# A nanobody interface on an anti-sigma factor antagonist

The surface that this nanobody covers on the anti-sigma factor antagonist from Acidimicrobiia comprises one face of a helix, the end of a second helix and the loop that follows it. All structures and outcomes described here are computed, and none rests on a binding measurement.

Target sequence: MTQPEDLLTIETSDHGLRAVGEIDAHTAPTLAAAIDAAAPTVRLDLSGVEFVDSSGLRVLIDAHQRLQEAGGSLTLATPSAAVRRLLEISGVDDYLVVEA

Starting nanobody: QVQLQESGGGLEQPGGSLRLSCATSGVLSGLIADGWYRQAPGKQRELVATFRRNRGIEYADFVEGRFTISRDNAKNTVYLQMNGLRPEDTAVYYCHAKFLNFEALVGIDYWGQGTQVTVSS

The predicted pose of the binder on its target:
């Protein structure tokens, strides 16, 4: 039986974190824990993420706010076309920091 | 719930100057963008200048360095300094703000009532 955390893998490198899989309410604890472990300044590579639902957007927003309150930052890198469109339609891409 | 109030419009001569003000009241967390748009009779509303969170200031090409946007965060007020006015700048100028609604996770646009700027030909 697939566990919820098996739907998201977090890879670490000298350049930050890379998420592979889906970001939603079920996988949020895995992502949140990885971001907290890499705080206070976190670059999150989304190139391996093809799905972020509205619950997933909330966990990204919560992480952004938590890092800012701690004096750090969350930067999102290389979102797929589908994820970028979701961020743009909601206006969240103007609230979150997305790399150029 | 968010309210925008413009002031500062009026009649000017070509080459003249005006300063527009927009005061924002209400719940003010989650600001994504704020600034100015304009609409001339028979035309679509178009961007003039805006602050974008994390992206800086954007000016429309027609501004050509003549207008300057600024903000007084203590007063929650955005200004548009308009210099070198031309007859083509004649329009209703609207204050605009976009706020992220944290419950709905969607940006919501707010508009002022508009202030008329008229530049004589």
């Amino acid at each position: 039986m697939t566990q919820p955390e098996d739907l998201l893998t977090i890879e670490t490198s000298d350049h930050g974190l890379r998420a592979v899989g889906e970001i939603d309410a079920h996988t949020a604890p895995t992502l949140a824990a990885a971001i907290d472990a890499a705080a206070p300044t976190v670059r999150l590579d989304l190139s391996g993420v093809e799905f972020v639902d509205s619950s997933g957007l909330r966990v990204l927003i919560d992480a952004h706010q938590r890092l800012q309150e701690a004096g750090g930052s969350l930067t999102l890198a290389t979102p797929s076309a589908a994820v970028r469109r979701l961020l743009e339609i909601s206006g969240v891409d103007d609230y979150l920091v997305v790399e150029a | 719930q968010v309210q925008l109030q413009e002031s500062g419009g009026g009649l000017e001569q070509p080459g003249g100057s005006l300063r527009l003000s927009c005061a924002t009241s209400g719940v003010l967390s989650g600001l994504i963008a704020d600034g100015w748009y304009r609409q001339a009779p028979g035309k679509q509303r178009e961007l003039v200048a805006t602050f974008r969170r994390n992206r800086g200031i954007e000016y429309a090409d027609f501004v050509e360095g003549r207008f300057t946007i600024s903000r007084d965060n203590a007063k929650n007020t955005v200004y548009l300094q308009m210099n070198g006015l031309r007859p083509e700048d004649t329009a209703v100028y609207y204050c605009h703000a976009k706020f992220l609604n944290f419950e709905a996770l969607v940006g919501i646009d707010y508009w002022g009532q508009g202030t008329q700027v008229t530049v004589s030909s």

Residues are numbered sequentially along each chain, without an antibody numbering scheme. The binder's CDR3 lies against target S54, L57, R58 and I61 on the first helix and reaches target S90 on the second. CDR1 and CDR2 meet the target loop, where the acidic D93 and D94 precede Y95, L96 and V97. Each design is made from, and compared with, the best one so far, called the baseline.

## CDR2 and the loop around target Y95

The first design carries N54D+L100T. Binder N54 hydrogen-bonds to the backbone of target Y95 and rests against V97, while binder L100 contacts target I61 and Y95. Assuming the binder acquires both substitutions, the complex is predicted to be far less stable. No reliable binding geometry emerges. A new negative charge beside an acidic loop and a loss of hydrophobic surface could each contribute, and the starting design remains the baseline.

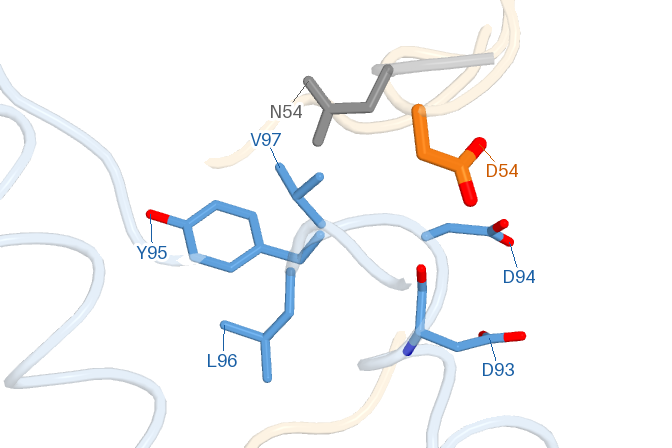
N54D is overlaid on the earlier pose near target D94, Y95 and V97, with the old side chain gray, the new one orange and target residues blue. Dashes in these pictures mark polar contacts in a single prediction; a bond that most other predictions lack is treated as absent in the text.

N54Q changes the same asparagine, with its contacts to target Y95 and V97. When it is introduced into the baseline, predicted binding improves, and N54Q is carried forward. Binder Q54 keeps the hydrogen bond to the target Y95 backbone and now lies against D94, Y95, L96 and V97. The extra methylene probably lets a neutral amide cover more of the loop.

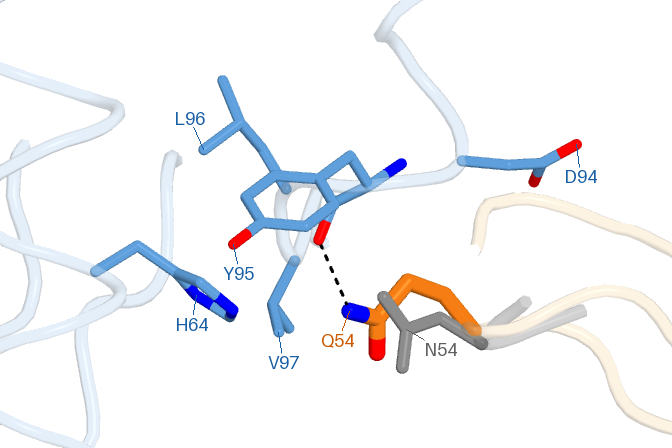
N54Q is shown with target D94, Y95, L96 and V97.

R53D+R55H alters the flanking arginines: binder R53 leans on target Y95, and binder R55 forms a salt bridge with target D94. If these substitutions go ahead, the baseline is expected to remain much the better binder. The variant cannot be placed with confidence. Removing two positive charges and adding a negative one plausibly makes CDR2 a poor match for the acidic loop.

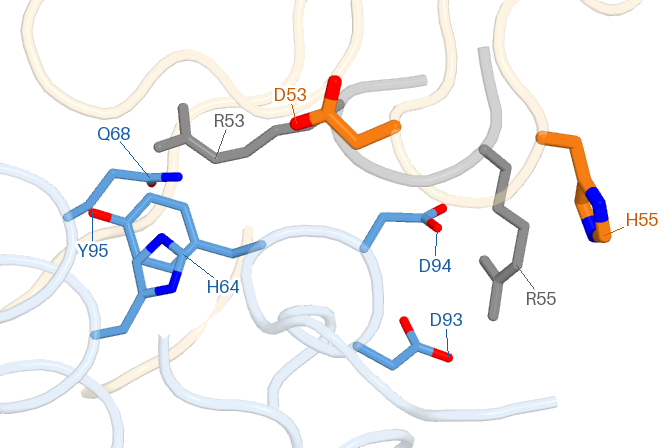
R53D+R55H is overlaid on the earlier pose beside target D93, D94 and Y95.

## The stretch from target S90 to D94

In G30A+V106L, both original residues make marginal contacts, binder G30 with target Y95 and binder V106 with target S90 and V92. Under this variant, interaction with the target is predicted to be favoured, and both substitutions join the baseline. Binder A30 has no persistent contact, whereas L106 settles against target S90. The longer reach of leucine is a reasonable explanation, although a contribution from alanine cannot be excluded.

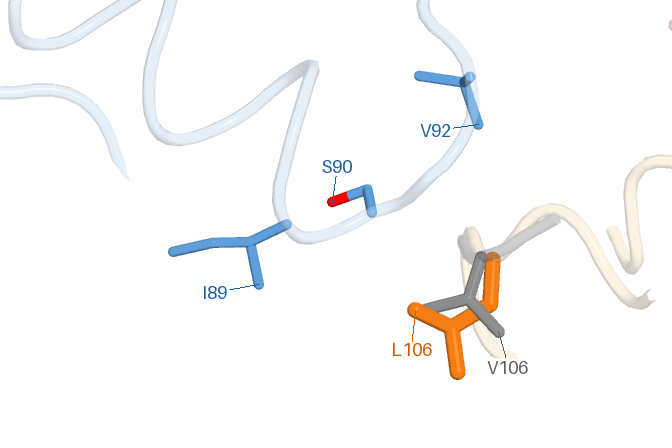
V106L is shown with target I89, S90 and V92.

R53A+R55S shortens the arginine lying against target Y95 and the one paired with target D94. If this change is made, the nanobody is expected to bind worse, so it is not retained. Binder A53 only grazes target D94, and binder S55 hydrogen-bonds to it in place of the salt bridge. Target Y95 gains a contact with binder A30 but loses its packing with binder residues 53 and 102. Poorer coverage of this tyrosine may explain the decline, though the two substitutions are not separated here.

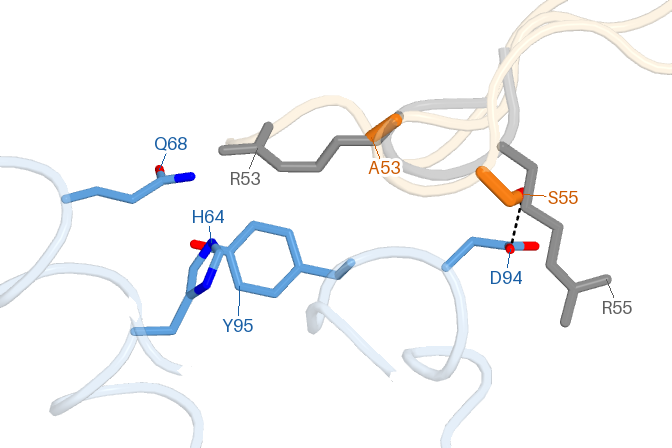
R53A+R55S is shown with target D94 and Y95.

G107N adds a side chain where the binder's backbone hydrogen-bonds to the backbone of target S90. For this variant, predicted binding deteriorates sharply. The bond disappears, and N107 merely brushes target I89, S90 and G91. Binder L100, F102 and L106 lose their packing with target I61, Q65 and S90 respectively, despite new contacts from binder I32 to target G91 and binder R55 to target D93. Glycine probably permits a close backbone approach on which the rest of CDR3 depends.

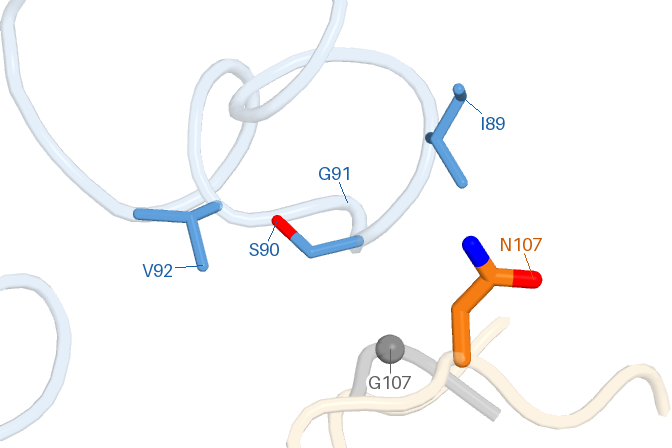
G107N is shown with target I89, S90 and G91.

A33S+R55S changes binder A33, which has no lasting contact with the target, and binder R55, the salt-bridge partner of target D94. Assuming the binder acquires this pair, the modelled complex is more stable, and the design becomes the baseline. Binder S33 also stays clear of the target, while binder S55 hydrogen-bonds to target D94 through both backbone and side chain. The salt bridge thus appears dispensable, which points to R53A as the likelier liability in R53A+R55S. An indirect benefit from S33 remains possible.

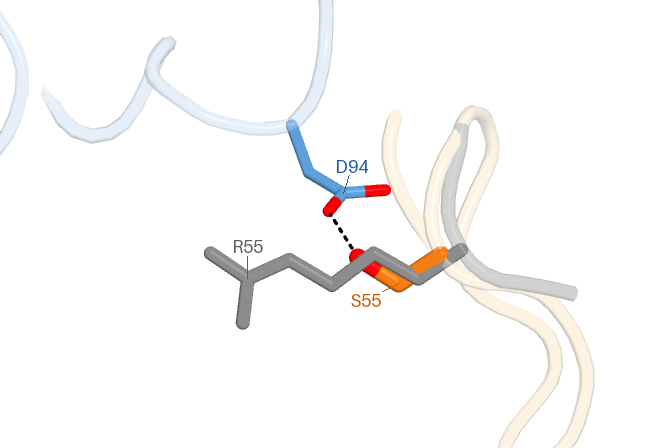
R55S is shown with target D94.

R52D reverses the charge of a binder residue that only skims target D94. When it is introduced into the baseline, computed binding is greatly weakened. D52 sits close to the like-charged target D94, and the pose shifts. Binder Q54 loses target L96 and V97, and binder S55 loses a hydrogen bond to target D94. Repulsion is the likely cause, illustrating how charge can matter even where direct contact is slight.

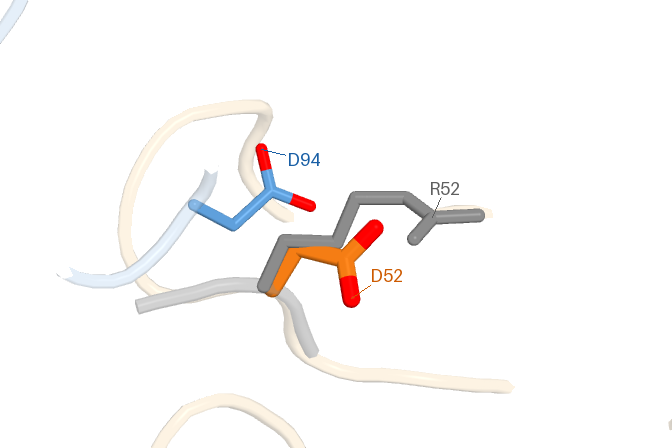
R52D is shown with target D94.

L106F puts an aromatic ring in place of the leucine resting on target S90. If it goes ahead, the baseline is predicted to be the better binder by a wide margin. F106 still lies against target S90, so the contacts do not explain the loss. A larger, more rigid side chain may be difficult to accommodate here.

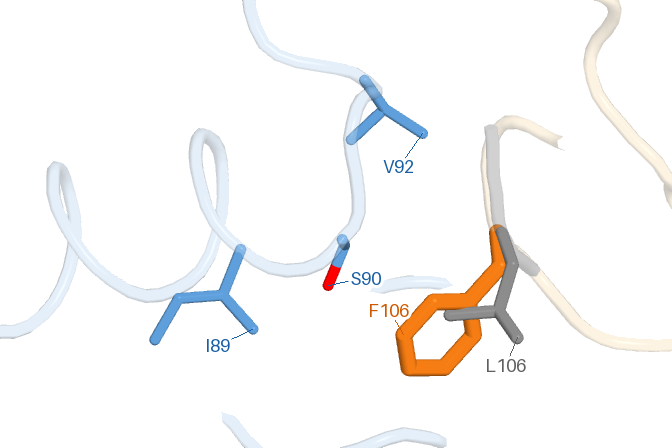
L106F is shown with target I89, S90 and V92.

## Contacts spanning the helices and the loop

E103L+L106P replaces binder E103, whose backbone hydrogen-bonds to target R58, together with the leucine on target S90. Under this variant, the predicted interaction is strongly disfavoured, and no dependable pose is found. Proline may distort the CDR3 backbone, and losing glutamate may remove an attraction to target R58, but their shares are unknown.

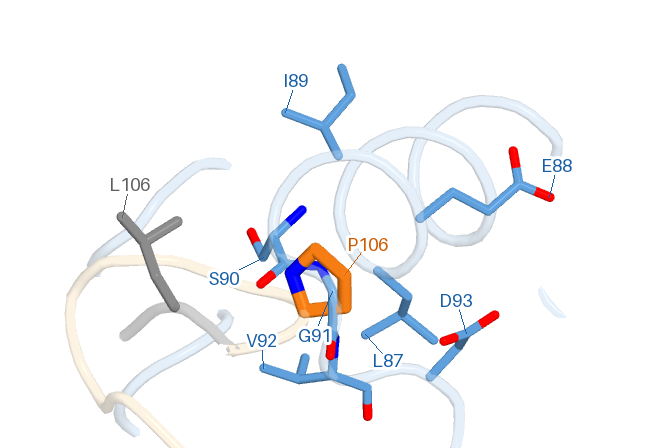
L106P is overlaid on the earlier pose near target I89, S90 and V92.

Q54N+L106V restores two starting residues, replacing the glutamine spread along target D94 to V97 and the leucine against target S90. If these reversions are made, the nanobody is expected to bind worse. Binder N54 hydrogen-bonds to the backbone of target D94, Y95 and L96 but lacks the packing of glutamine. Binder V106 scarcely reaches target S90 and V92, although binder L100 gains contact with the latter. The result agrees with the earlier gains and suggests that added hydrogen bonds do not make up for lost packing here.

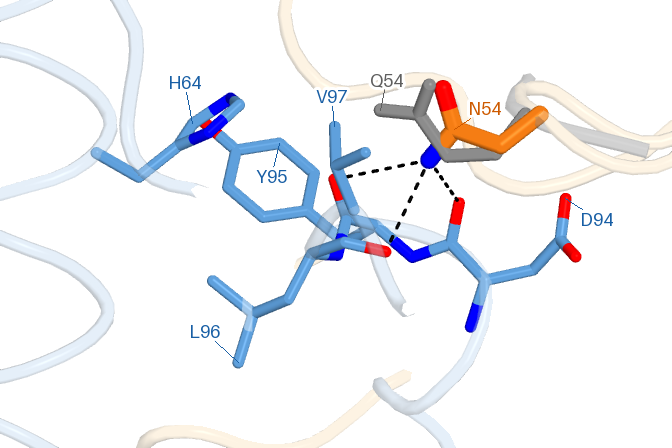
Q54N is shown with target D94, Y95, L96 and V97.

## CDR3 and the helix around target R58

L105Q places a polar amide where leucine lies across target S54, L57 and R58. For this variant, predicted binding deteriorates. Binder Q105 hydrogen-bonds to target R58 and the backbone of target S54, and sits against R58 and I61, but no longer against L57. These bonds probably do not repay the lost hydrophobic contact and the cost of removing water from the amide.

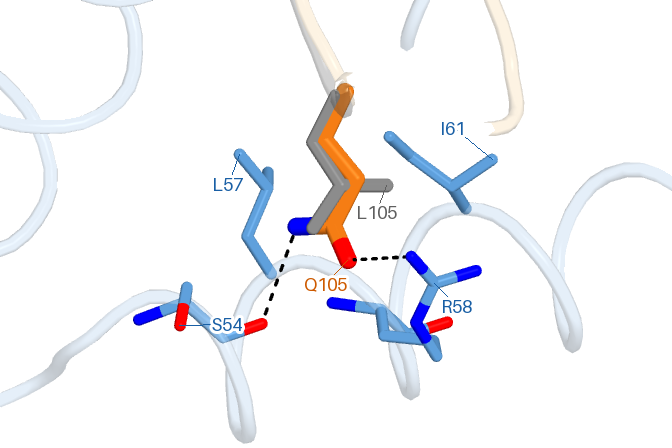
L105Q is shown with target S54, L57, R58 and I61.

F102Y adds a hydroxyl to binder F102, whose ring contacts target I61, Q65 and Y95 and whose backbone bonds to target R58. Assuming the binder acquires it, the complex is predicted to be about as stable as before, and the baseline keeps F102. Y102 hydrogen-bonds to target R58 and D62 and rests against I61 and D62. The new polar contacts appear to offset the packing lost at target Q65 and Y95.

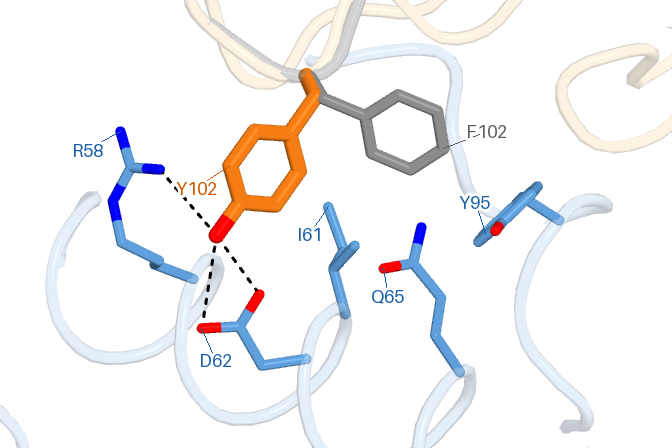
F102Y is shown with target R58, I61, D62, Q65 and Y95.

S55K+E103R changes binder S55, hydrogen-bonded to target D94, and binder E103, bonded through its backbone to target R58. When the pair is introduced into the baseline, modelled binding is weakened. K55 forms a salt bridge with target D94 in place of the serine's hydrogen bonds, while R103 retains only a glancing contact with target R58. Repulsion between the arginines is a plausible cause, though the exchange at binder position 55 may also contribute.

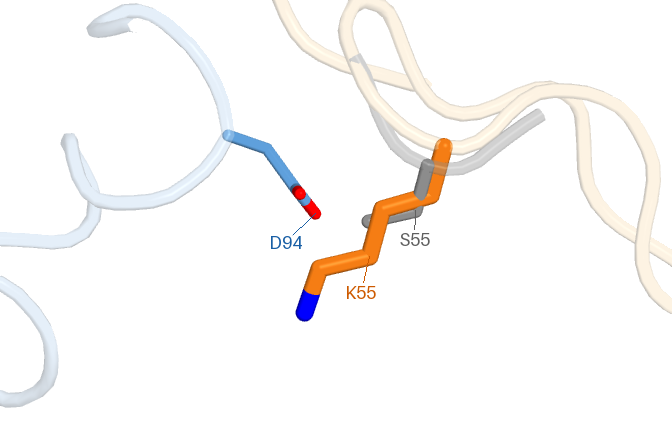
S55K is shown with target D94.

I32V+L105K shortens binder I32, which contacts target V92, D94 and Y95, and replaces the leucine covering target S54, L57 and R58. If both substitutions go ahead, the baseline is expected to bind far better than the variant, whose placement is uncertain. Lysine would bring a positive charge into a hydrophobic contact beside target R58, and valine may cover the loop less fully. Either could contribute.

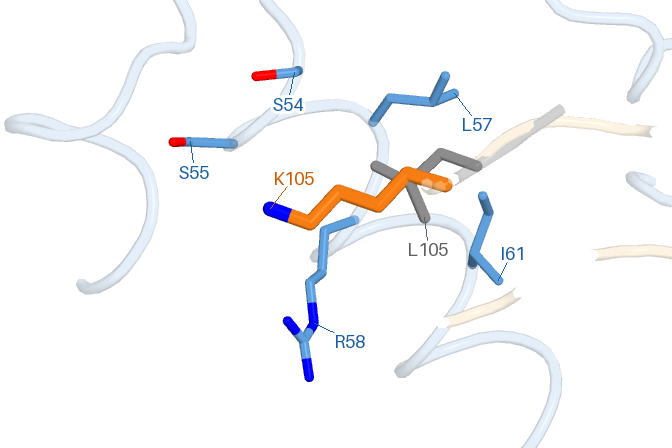
L105K is shown with target S54, L57, R58 and I61.

F102L+G107F removes the ring lying against target I61, Q65 and Y95 and enlarges the glycine bonded to target S90. Under this variant, interaction is predicted to be heavily disfavoured, and no trustworthy arrangement of the complex results. Crowding at binder position 107 would be consistent with G107N, but the loss of the aromatic ring at 102 may matter too.

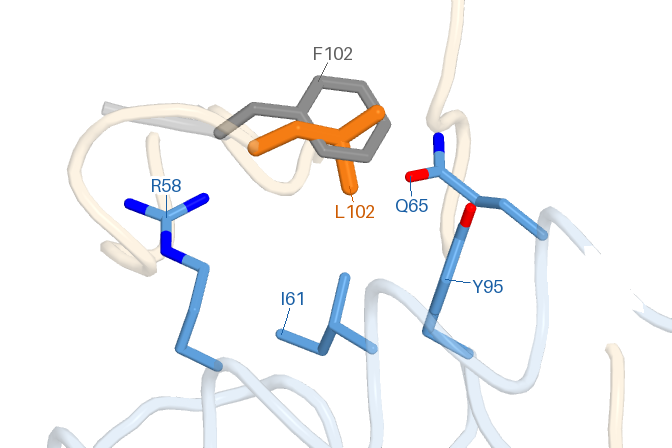
F102L is overlaid on the earlier pose beside target R58, I61, Q65 and Y95.

## The interface as a whole

The best design overall carries G30A+A33S+N54Q+R55S+V106L. It has a confidently modelled interface and is predicted to bind far better than the starting nanobody.

Final nanobody: QVQLQESGGGLEQPGGSLRLSCATSGVLSALISDGWYRQAPGKQRELVATFRRQSGIEYADFVEGRFTISRDNAKNTVYLQMNGLRPEDTAVYYCHAKFLNFEALLGIDYWGQGTQVTVSS

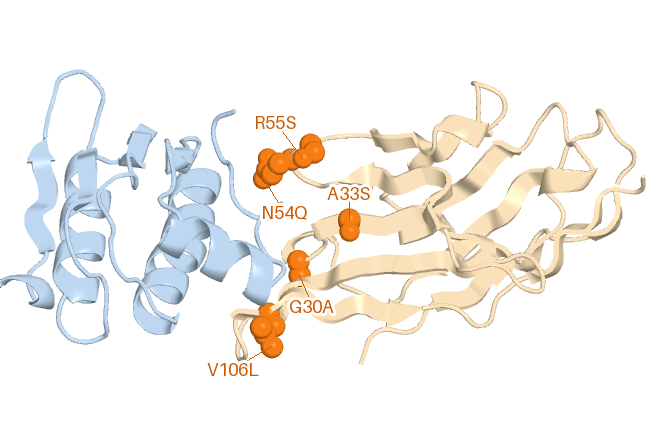
The final complex is shown with the target pale blue, the binder pale orange and the side chains that differ from the start as orange spheres.

Along the target helices, the predictions favour a largely hydrophobic CDR3: L100 against target I61 and Y95, phenylalanine or tyrosine at 102, and leucine at 105 across target S54, L57 and R58. Glutamate at binder position 103 preserves the backbone bond to target R58. At target S90, they favour binder L106 over valine or phenylalanine, followed by G107 for the backbone hydrogen bond.

Along the target loop, the clearest predicted gain is binder Q54, which combines a neutral hydrogen-bonding group with broad packing. Binder I32 and R53 cover target Y95, and a serine at binder position 55 suffices to engage target D94. The predictions argue against acidic residues in CDR2, a polar residue at 105 and added bulk at 107, and, on the weaker evidence of paired substitutions, against proline at 106 and positive charge near target R58.